# A nanobody against uracil-DNA glycosylase, one round at a time

The starting design is a nanobody (VHH) that sits against a largely helical patch of uracil-DNA glycosylase from Actinomycetes, an enzyme that removes uracil from DNA. All structures and binding effects described here are computed predictions, not measurements.

Target sequence: MGSETESLLKAWPVLREEVEQPYFAELMRFVREERATHGVYPPPNQMFAAFELTPYDKVKVVILGQDPYHQPGQAMGLSFSVPRGVKAPPSLSNIGKAMVADGVGQEPLPHGDLTQWAEQGVLLLNTALSVRQDQANSHAKEWKQFTDAAISRLDERDRPVVFVLWGQSAQKTLPLIHKQRDRVVDAPHPAARGPHQSDFRSRKTFSRVNALLEQHGEVPIDWALV

Starting nanobody: QVQLQESGGGLVQAGGSLRLSCAASERPDVRWVVGWFRQAPGREREFLAQIYPKLGITYYAESVKDRTTISRDNAKNTVYLEMNNLNADDTGIYFCAARDVGISKRPGEYQYWGQGTQVTVSS

Co-folded model of the target and the binder:
């Protein structure tokens, strides 16, 4: 078992049976082969960062993305997040505007590093954890079983989890959400254009998440980025 | 527990650079953070930079970000601080410190400390 998988299981022991299945070994080999012949993001040490920064027992909120940013220097293993000093991509810029409209952000967005959210129990999960450079969704099929398992393990938990589902792609995970179904916060995708962009910005996603957390006796998320 | 050992301090000419090392006795947890602080005479400890060594995610104090780099070599369990364009105000004792979980700029939230290494900037 590789050191990255050991680190993952320390944070998420409920995934042990999943990573012991033959398909997971095939998935790890596939990603390794892709890295040997292509640019693949995020770097290996950040591929499981969302799980490692937000251990299973600490998850309060899930914000679901599709796959990592596919240009060099952008992806850091957290959905929508970019490192300090990297220009916010359009989706993240729009998230910043939604935060301002919701009373929890400032203009301009001070940076795009969402690690502060992860440290408070926000799982910033992409449904694919790797991507080939310049080829969006190129690893989507290979990751689906694993990330579906992670979502299902959170749904089965007695302690509440709030699921943030932005856009139709993320909302395709609804069939996996049963026990936590009353704690889904949906909106259009942050990259949506036209009326859907205004709708995304006005949905008060961040306040609605905190209202649900408080309803269940959880400490709300401090969404401010500093 | 974790033991931290700084090295690389000494006398530096103004306009010069420093490169400090912080060797750790154990492999850090992914959420484990190593930070650098300094203390000028008569002043409080000042946060300079911090890193999640496993993930390579770095953070800098605004006052030094344009001339400072924090990095690591995980094979050696070592974190480095480089700072350029030094001046007399950079004179002080430089400390590495580590925190079990998450970033912080507050010295009191760090559990493990090195002994400190003196850096003196001459004009």
């Amino acid at each position: 078992m590789g050191s990255e998988t050991e680190s993952l299981l320390k944070a998420w022991p409920v995934l042990r049976e999943e990573v012991e299945q033959p398909y997971f070994a095939e998935l790890m080999r596939f990603v390794r082969e892709e890295r040997a012949t292509h640019g693949v993001y995020p770097p290996p040490n950040q591929m499981f960062a969302a799980f490692e920064l937000t251990p299973y027992d600490k998850v309060k909120v899930v914000i679901l993305g599709q796959d990592p940013y596919h240009q060099p220097g952008q992806a850091m293993g957290l959905s929508f997040s970019v490192p300090r000093g990297v220009k916010a991509p359009p989706s993240l810029s729009n998230i910043g505007k939604a935060m301002v409209a919701d009373g929890v952000g400032q203009e301009p967005l001070p940076h795009g590093d969402l690690t502060q959210w992860a440290e408070q129990g926000v799982l910033l999960l992409n449904t694919a954890l790797s991507v080939r450079q310049d080829q969006a969704n190129s690893h989507a099929k290979e990751w689906k079983q694993f990330t579906d398992a992670a979502i299902s393990r959170l749904d089965e938990r007695d302690r509440p989890v709030v699921f943030v589902l932005w856009g139709q792609s993320a909302q395709k995970t609804l069939p996996l959400i049963h026990k936590q179904r009353d704690r889904v916060v949906d909106a259009p995708h942050p990259a949506a254009r036209g009326p859907h962009q205004s709708d995304f910005r006005s949905r008060k996603t961040f306040s609605r998440v905190n209202a649900l957390l408080e309803q269940h006796g959880e400490v709300p998320i401090d969404w401010a980025l500093v | 527990q974790v033991q931290l050992q700084e090295s690389g301090g000494g006398l530096v000419q103004a306009g010069g650079s420093l490169r400090l090392s912080c060797a750790a006795s154990e492999r850090p947890d992914v959420r484990w953070v190593v930070g650098w602080f300094r203390q000028a005479p008569g002043r409080e400890r000042e946060f300079l930079a911090q890193i999640y060594p496993k993930l390579g995610i770095t953070y800098y104090a605004e006052s030094v970000k344009d001339r400072t780099t924090i990095s690591r070599d995980n094979a050696k369990n070592t974190v480095y601080l480089e700072m350029n364009n030094l001046n007399a105000d950079d004179t002080g004792i430089y400390f590495c410190a580590a925190r079990d979980v998450g970033i912080s700029k507050r010295p009191g939230e760090y559990q493990y400390w090195g002994q400190g290494t003196q850096v003196t900037v001459s004009s």

Numbering runs sequentially along each chain and follows no antibody scheme. Of the three binding loops, CDR2 makes most of the contact. Its Tyr52 and Leu55 share target Leu53, its Lys54 pairs with target Glu4 and Glu52, and its Ile57 and Tyr59 reach target Met76 and Arg84. In CDR1, Val30 rests on target Glu52 and Arg31 on target Leu53 and Pro55. CDR3 offers a hydrogen bond from the Ile103 backbone to target Glu119.

Each round alters the baseline, meaning the best design so far, and is judged against it. Substitutions are always in the binder.

## Around target Leu53 and Pro55

Round 1 changes Tyr52 to Gln. The tyrosine lies against target Leu53 and Thr115 and hydrogen-bonds to Glu119. Predicted binding is much weaker, so the baseline stays. The variant has no reliable pose from which to read contacts, but glutamine, though able to hydrogen-bond, probably cannot replace the ring's reach and broad surface.

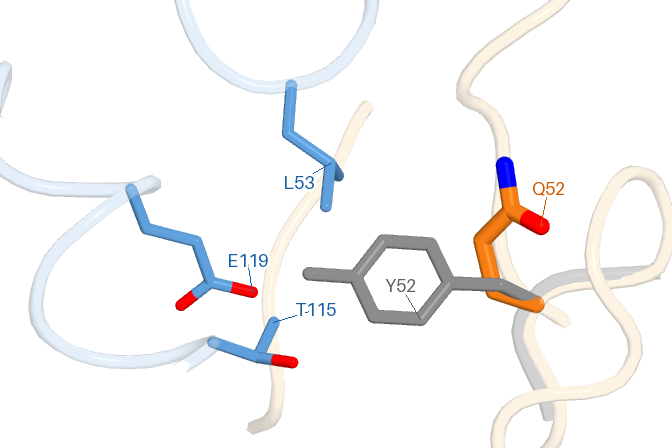
Tyr52 to Gln is laid onto the earlier pose, with the old side chain gray, the new one orange, and target Leu53, Thr115 and Glu119 blue. Here and below, any dashes link polar atoms that lie close in one sampled model; the description keeps to bonds found in a majority of the models.

Round 2 changes Gly102 to Leu in CDR3, where the glycine only grazes target Glu119. Predicted binding strengthens, and Leu102 joins the baseline. The leucine meets target Pro55 and Lys58, while binder Tyr52 and Val101 close against target Glu119 and binder Arg99 forms a salt bridge with it. Binder Arg31 loses its contacts and Ile103 its backbone bond. The gain likely reflects both added nonpolar contact and a resettling of the loop.

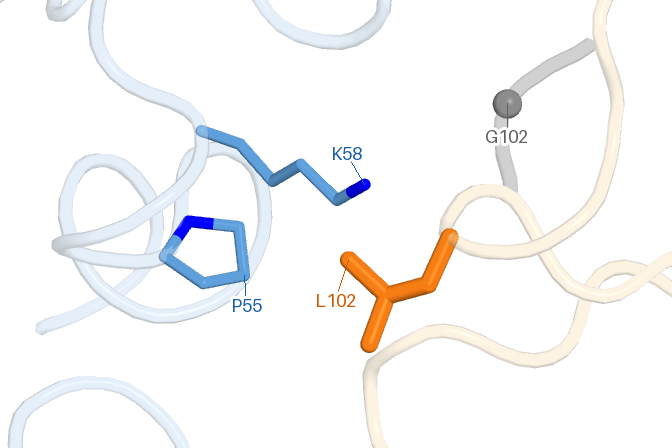
Gly102 to Leu appears beside target Pro55 and Lys58, with the old binder laid onto the new pose.

Round 3 pairs Tyr52 to Trp with Tyr59 to Ile. In this baseline, Tyr52 touches target Leu53 and hydrogen-bonds to Glu119, and Tyr59 leans on target Arg84. The pair gives much weaker predicted binding and is dropped. Trp52 still reaches target Leu53, Thr115 and Glu119 but makes no hydrogen bond, and Ile59 merely brushes target Thr115. The pose shifts, with binder Lys54 and Ser104 gaining contacts as Val30, Val101 and Leu102 lose some. The missing hydroxyl, the larger ring or the lost contact with target Arg84 could each contribute.

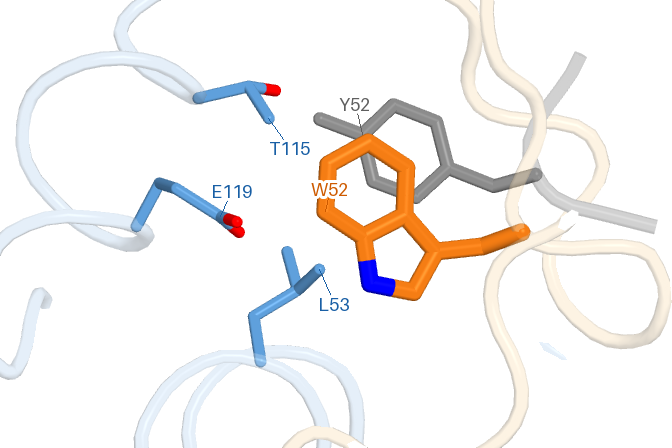
Tyr52 to Trp is shown with target Leu53, Thr115 and Glu119.

Round 4 combines Tyr52 to Gln with Pro107 to Thr. The tyrosine holds target Leu53 and Glu119, whereas the CDR3 proline has no lasting contact. Predicted binding is again much weaker, and neither substitution is kept. The variant cannot be placed with confidence. Round 1 suggests that losing the tyrosine is explanation enough, which leaves the threonine's effect unknown.

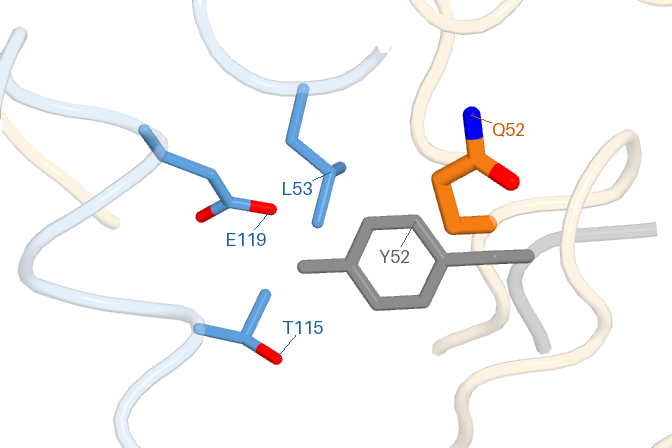
Tyr52 to Gln is drawn among target Leu53, Thr115 and Glu119.

## The target's first helix, Glu52 and Glu119

Round 5 changes Lys54 to Arg and Leu102 to Trp. Lys54 forms salt bridges with target Glu4 and Glu52 and hydrogen-bonds to Asn45, while Leu102 rests on target Pro55 and Lys58. Predicted binding becomes much stronger, and both substitutions enter the baseline.

Arg54 keeps the bridge to target Glu52 and a backbone bond to Asn45, trading Glu4 for packing and a hydrogen bond with Ser7. Trp102 spreads across target Lys10, Ala11 and Pro55 and hydrogen-bonds to the backbone of Glu52. Its indole ring plausibly suits this site by combining a wide face with a hydrogen-bond donor, but the round cannot divide the credit between the two changes.

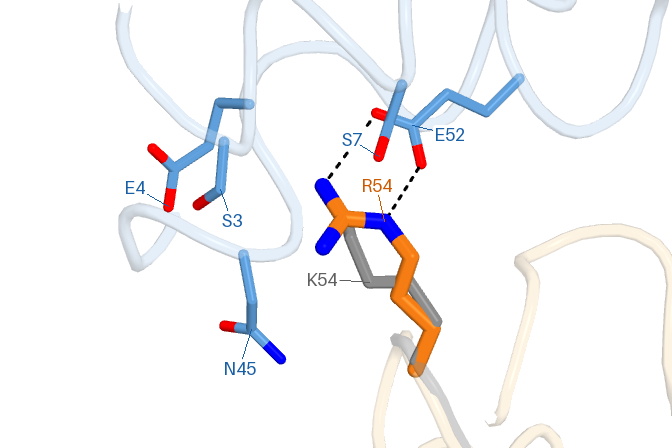
Lys54 to Arg is shown with target Ser3, Glu4, Ser7, Asn45 and Glu52.

Round 6 makes two CDR3 substitutions, Arg99 to Gln and Ile103 to Asp. Arg99 pairs with target Glu119, and Ile103 has no persistent partner. With predicted binding weaker, the baseline holds. Neither new residue engages the target, and binder Val101 also lets go of Glu119. The broken salt bridge is a likely cause, although adding negative charge to a loop near a glutamate may matter too.

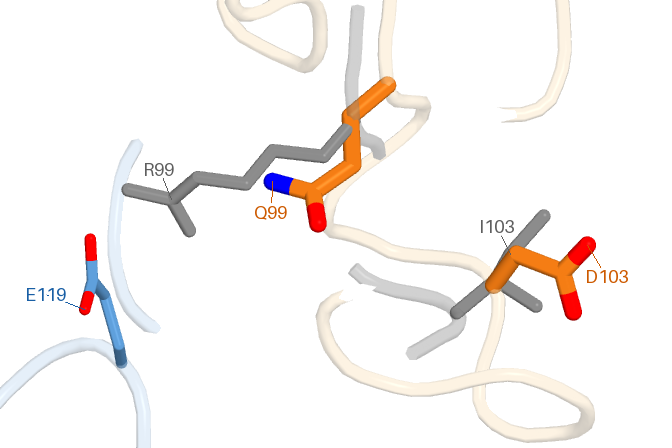
Arg99 to Gln and Ile103 to Asp appear with target Glu119.

## CDR2 beside target Asn45 and Ala49

Round 7 changes Leu55 to Lys. The leucine nestles against target Ala49 and Leu53, and its backbone hydrogen-bonds to Asn45 and Gln46. This one substitution makes predicted binding much weaker and is discarded. No dependable pose emerges. A reasonable inference is that this nonpolar spot cannot repay the cost of pulling a charged amine out of water.

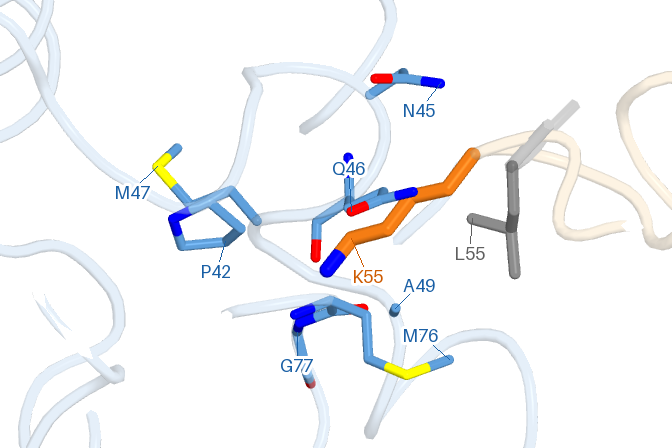
Leu55 to Lys is laid onto the earlier pose, among target residues including Asn45, Gln46, Ala49 and Met76.

Round 8 tries Leu55 to Val with Trp102 to Lys. Leu55 covers target Ala49 and Leu53, and Trp102 covers target Lys10, Ala11 and Pro55. Predicted binding is far weaker, so both old residues remain. The pose is too uncertain to interpret. Valine may be too short, and lysine brings positive charge toward target Lys10 and Lys58, but neither effect is isolated.

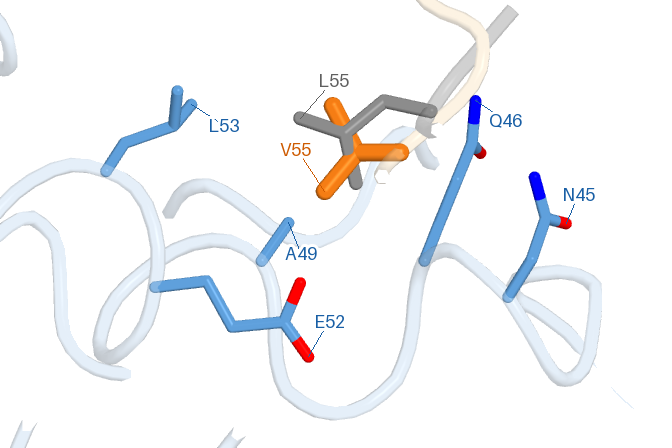
Leu55 to Val is drawn with target Asn45, Gln46, Ala49, Glu52 and Leu53.

## Target Arg84 and the helix bearing Glu119

Round 9 changes Tyr59 to His and Pro107 to Leu. Tyr59 lies against target Arg84, and Pro107 now skims target Glu119 and Gln120. The result is stronger predicted binding, and both are carried forward. His59 preserves the contact with target Arg84, while Leu107 settles against target Gln116 and Gln120. The leucine's longer reach is an appealing explanation, though histidine may also contribute.

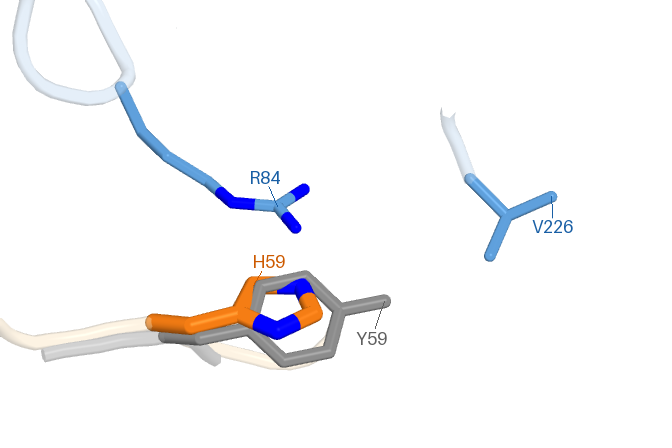
Tyr59 to His is shown with target Arg84 and Val226.

Round 10 brings Thr58 to Asn and Val101 to Ile. Thr58, in CDR2, is in faint contact with target Arg84, and Val101 rests on target Glu119. Predicted binding is essentially unchanged, and the baseline is retained. Ile101 adds contact with target Leu53, Asn58 has no stable partner, and binder Arg54 loses its bond to the backbone of target Asn45. Small gains and losses may cancel.

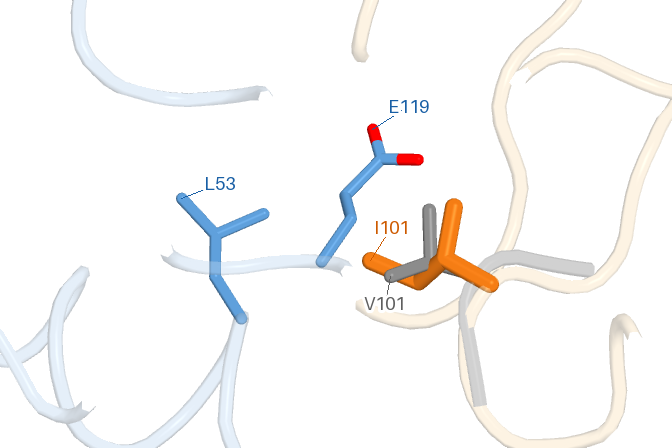
Val101 to Ile appears beside target Leu53 and Glu119.

Round 11 changes Val33 to His in CDR1 and Val101 to Tyr in CDR3. Both valines meet target Glu119, Val33 only lightly. Predicted binding weakens sharply, and the pair is set aside. No trustworthy pose is available, but two rings replacing small side chains could crowd this part of the interface.

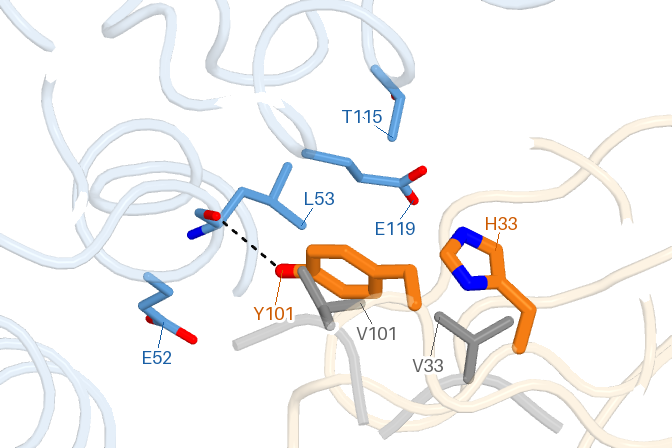
Val101 to Tyr and Val33 to His are drawn with target Glu52, Leu53, Thr115 and Glu119.

Round 12 couples Arg99 to Ser with Gly108 to His. Arg99 supplies the salt bridge to target Glu119, while Gly108 makes no regular contact. Much weaker predicted binding follows, leaving the baseline as it is. Neither replacement holds the target, and binder Leu107 slips off target Gln120. As in round 6, the lost charge pair is a suspect, though replacing a flexible glycine could also distort CDR3.

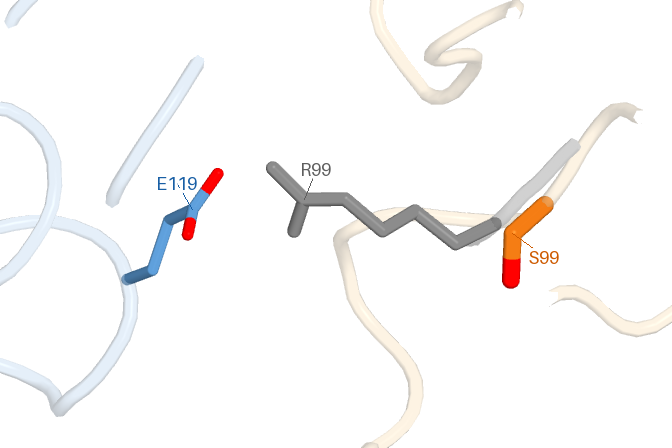
Arg99 to Ser is shown with target Glu119.

## Around target Ser7 and Lys10

Round 13 changes Asp29 to Ala and Ile103 to Leu. In this baseline, Asp29 of CDR1 forms a salt bridge with target Lys10, and Ile103 just reaches target Lys58. Predicted binding stays about level, and neither is adopted. Both new residues lack steady contacts, and binder Leu107 loses target Gln116. The contacts do not explain why these losses cost so little; perhaps water readily replaces this particular bridge.

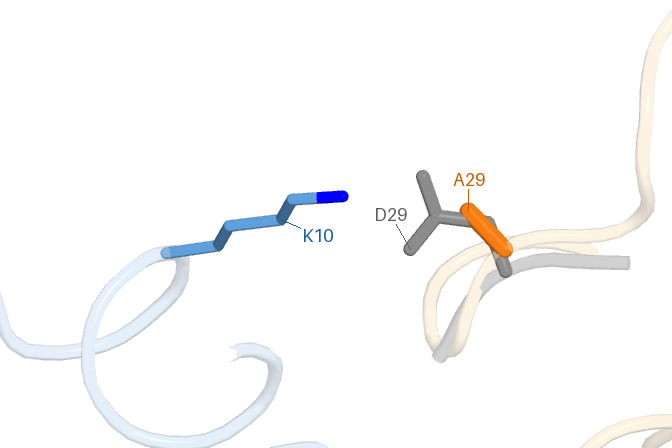
Asp29 to Ala appears beside target Lys10.

Round 14 changes Trp102 to Gly. The tryptophan covers target Lys10, Ala11 and Pro55, bonds to the Glu52 backbone, and uses its own backbone to bond to target Lys58. Predicted binding is weaker, so Trp102 stays. Gly102 makes only a backbone bond to target Glu119, although binder Val30 and Arg54 gain packing against target Ser7 and Asn45, respectively. Together with round 2, this suggests that nonpolar bulk helps here.

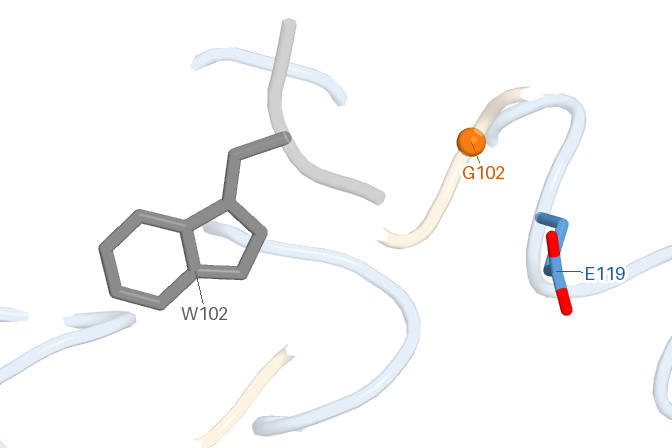
Trp102 to Gly is shown with target Glu119, with the old binder laid onto the new pose.

Round 15 combines Arg54 to Tyr with Arg99 to Ile. Arg54 engages target Ser7, Asn45 and Glu52, and Arg99 pairs with target Glu119. Predicted binding is much weaker, and the baseline stands. Tyr54 retains only the backbone bond to target Asn45, and Ile99 has no consistent contact. Leaving both target glutamates without these positive partners probably explains the loss, in unknown shares.

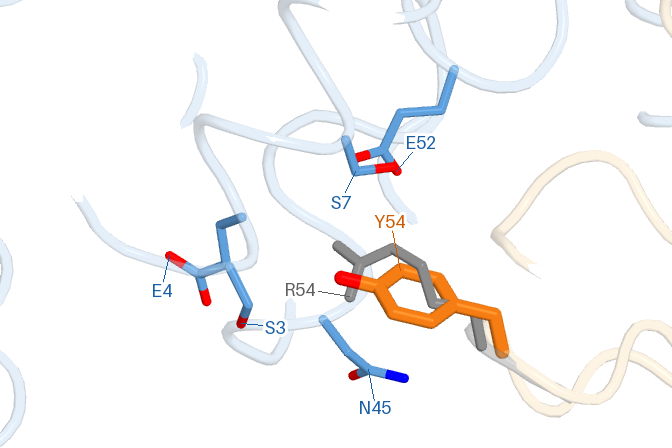
Arg54 to Tyr is drawn with target Ser3, Glu4, Ser7, Asn45 and Glu52.

## The whole interface

The best design is the baseline set in round 9, with much stronger predicted binding than the start and a confidently modelled interface. It carries Lys54 to Arg, Tyr59 to His, Gly102 to Trp and Pro107 to Leu.

Final nanobody: QVQLQESGGGLVQAGGSLRLSCAASERPDVRWVVGWFRQAPGREREFLAQIYPRLGITHYAESVKDRTTISRDNAKNTVYLEMNNLNADDTGIYFCAARDVWISKRLGEYQYWGQGTQVTVSS

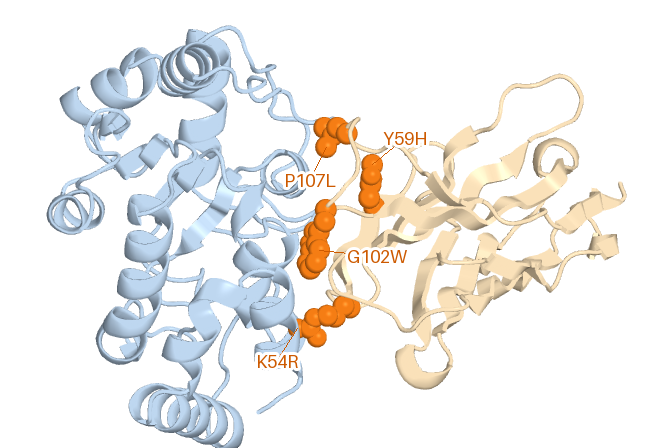
The final complex shows the target in pale blue and the binder in pale orange, with side chains that differ from the start as orange spheres.

The predictions favor a binder that covers the nonpolar surface around target Ala49, Leu53 and Pro55 while offering positive partners to target Glu52 and Glu119. In CDR2, that means a tyrosine at 52 that both packs and hydrogen-bonds, leucine at 55, and a positive residue at 54. In CDR3, it means arginine at 99, a modest aliphatic residue at 101 and a large nonpolar one at 102. The best combination has Arg54 with Trp102, plus His59 against target Arg84 and Leu107 against target Gln116 and Gln120, though each pair's gain is shared. Binder positions 29, 58 and 103 appear more forgiving.

Single substitutions argue against glutamine at 52, lysine at 55 and glycine at 102. With less certainty, because the evidence comes from paired changes, the predictions also disfavor removing the positive charges at 54 and 99, enlarging the ring at 52, shortening Leu55, or placing rings at 33 and 101.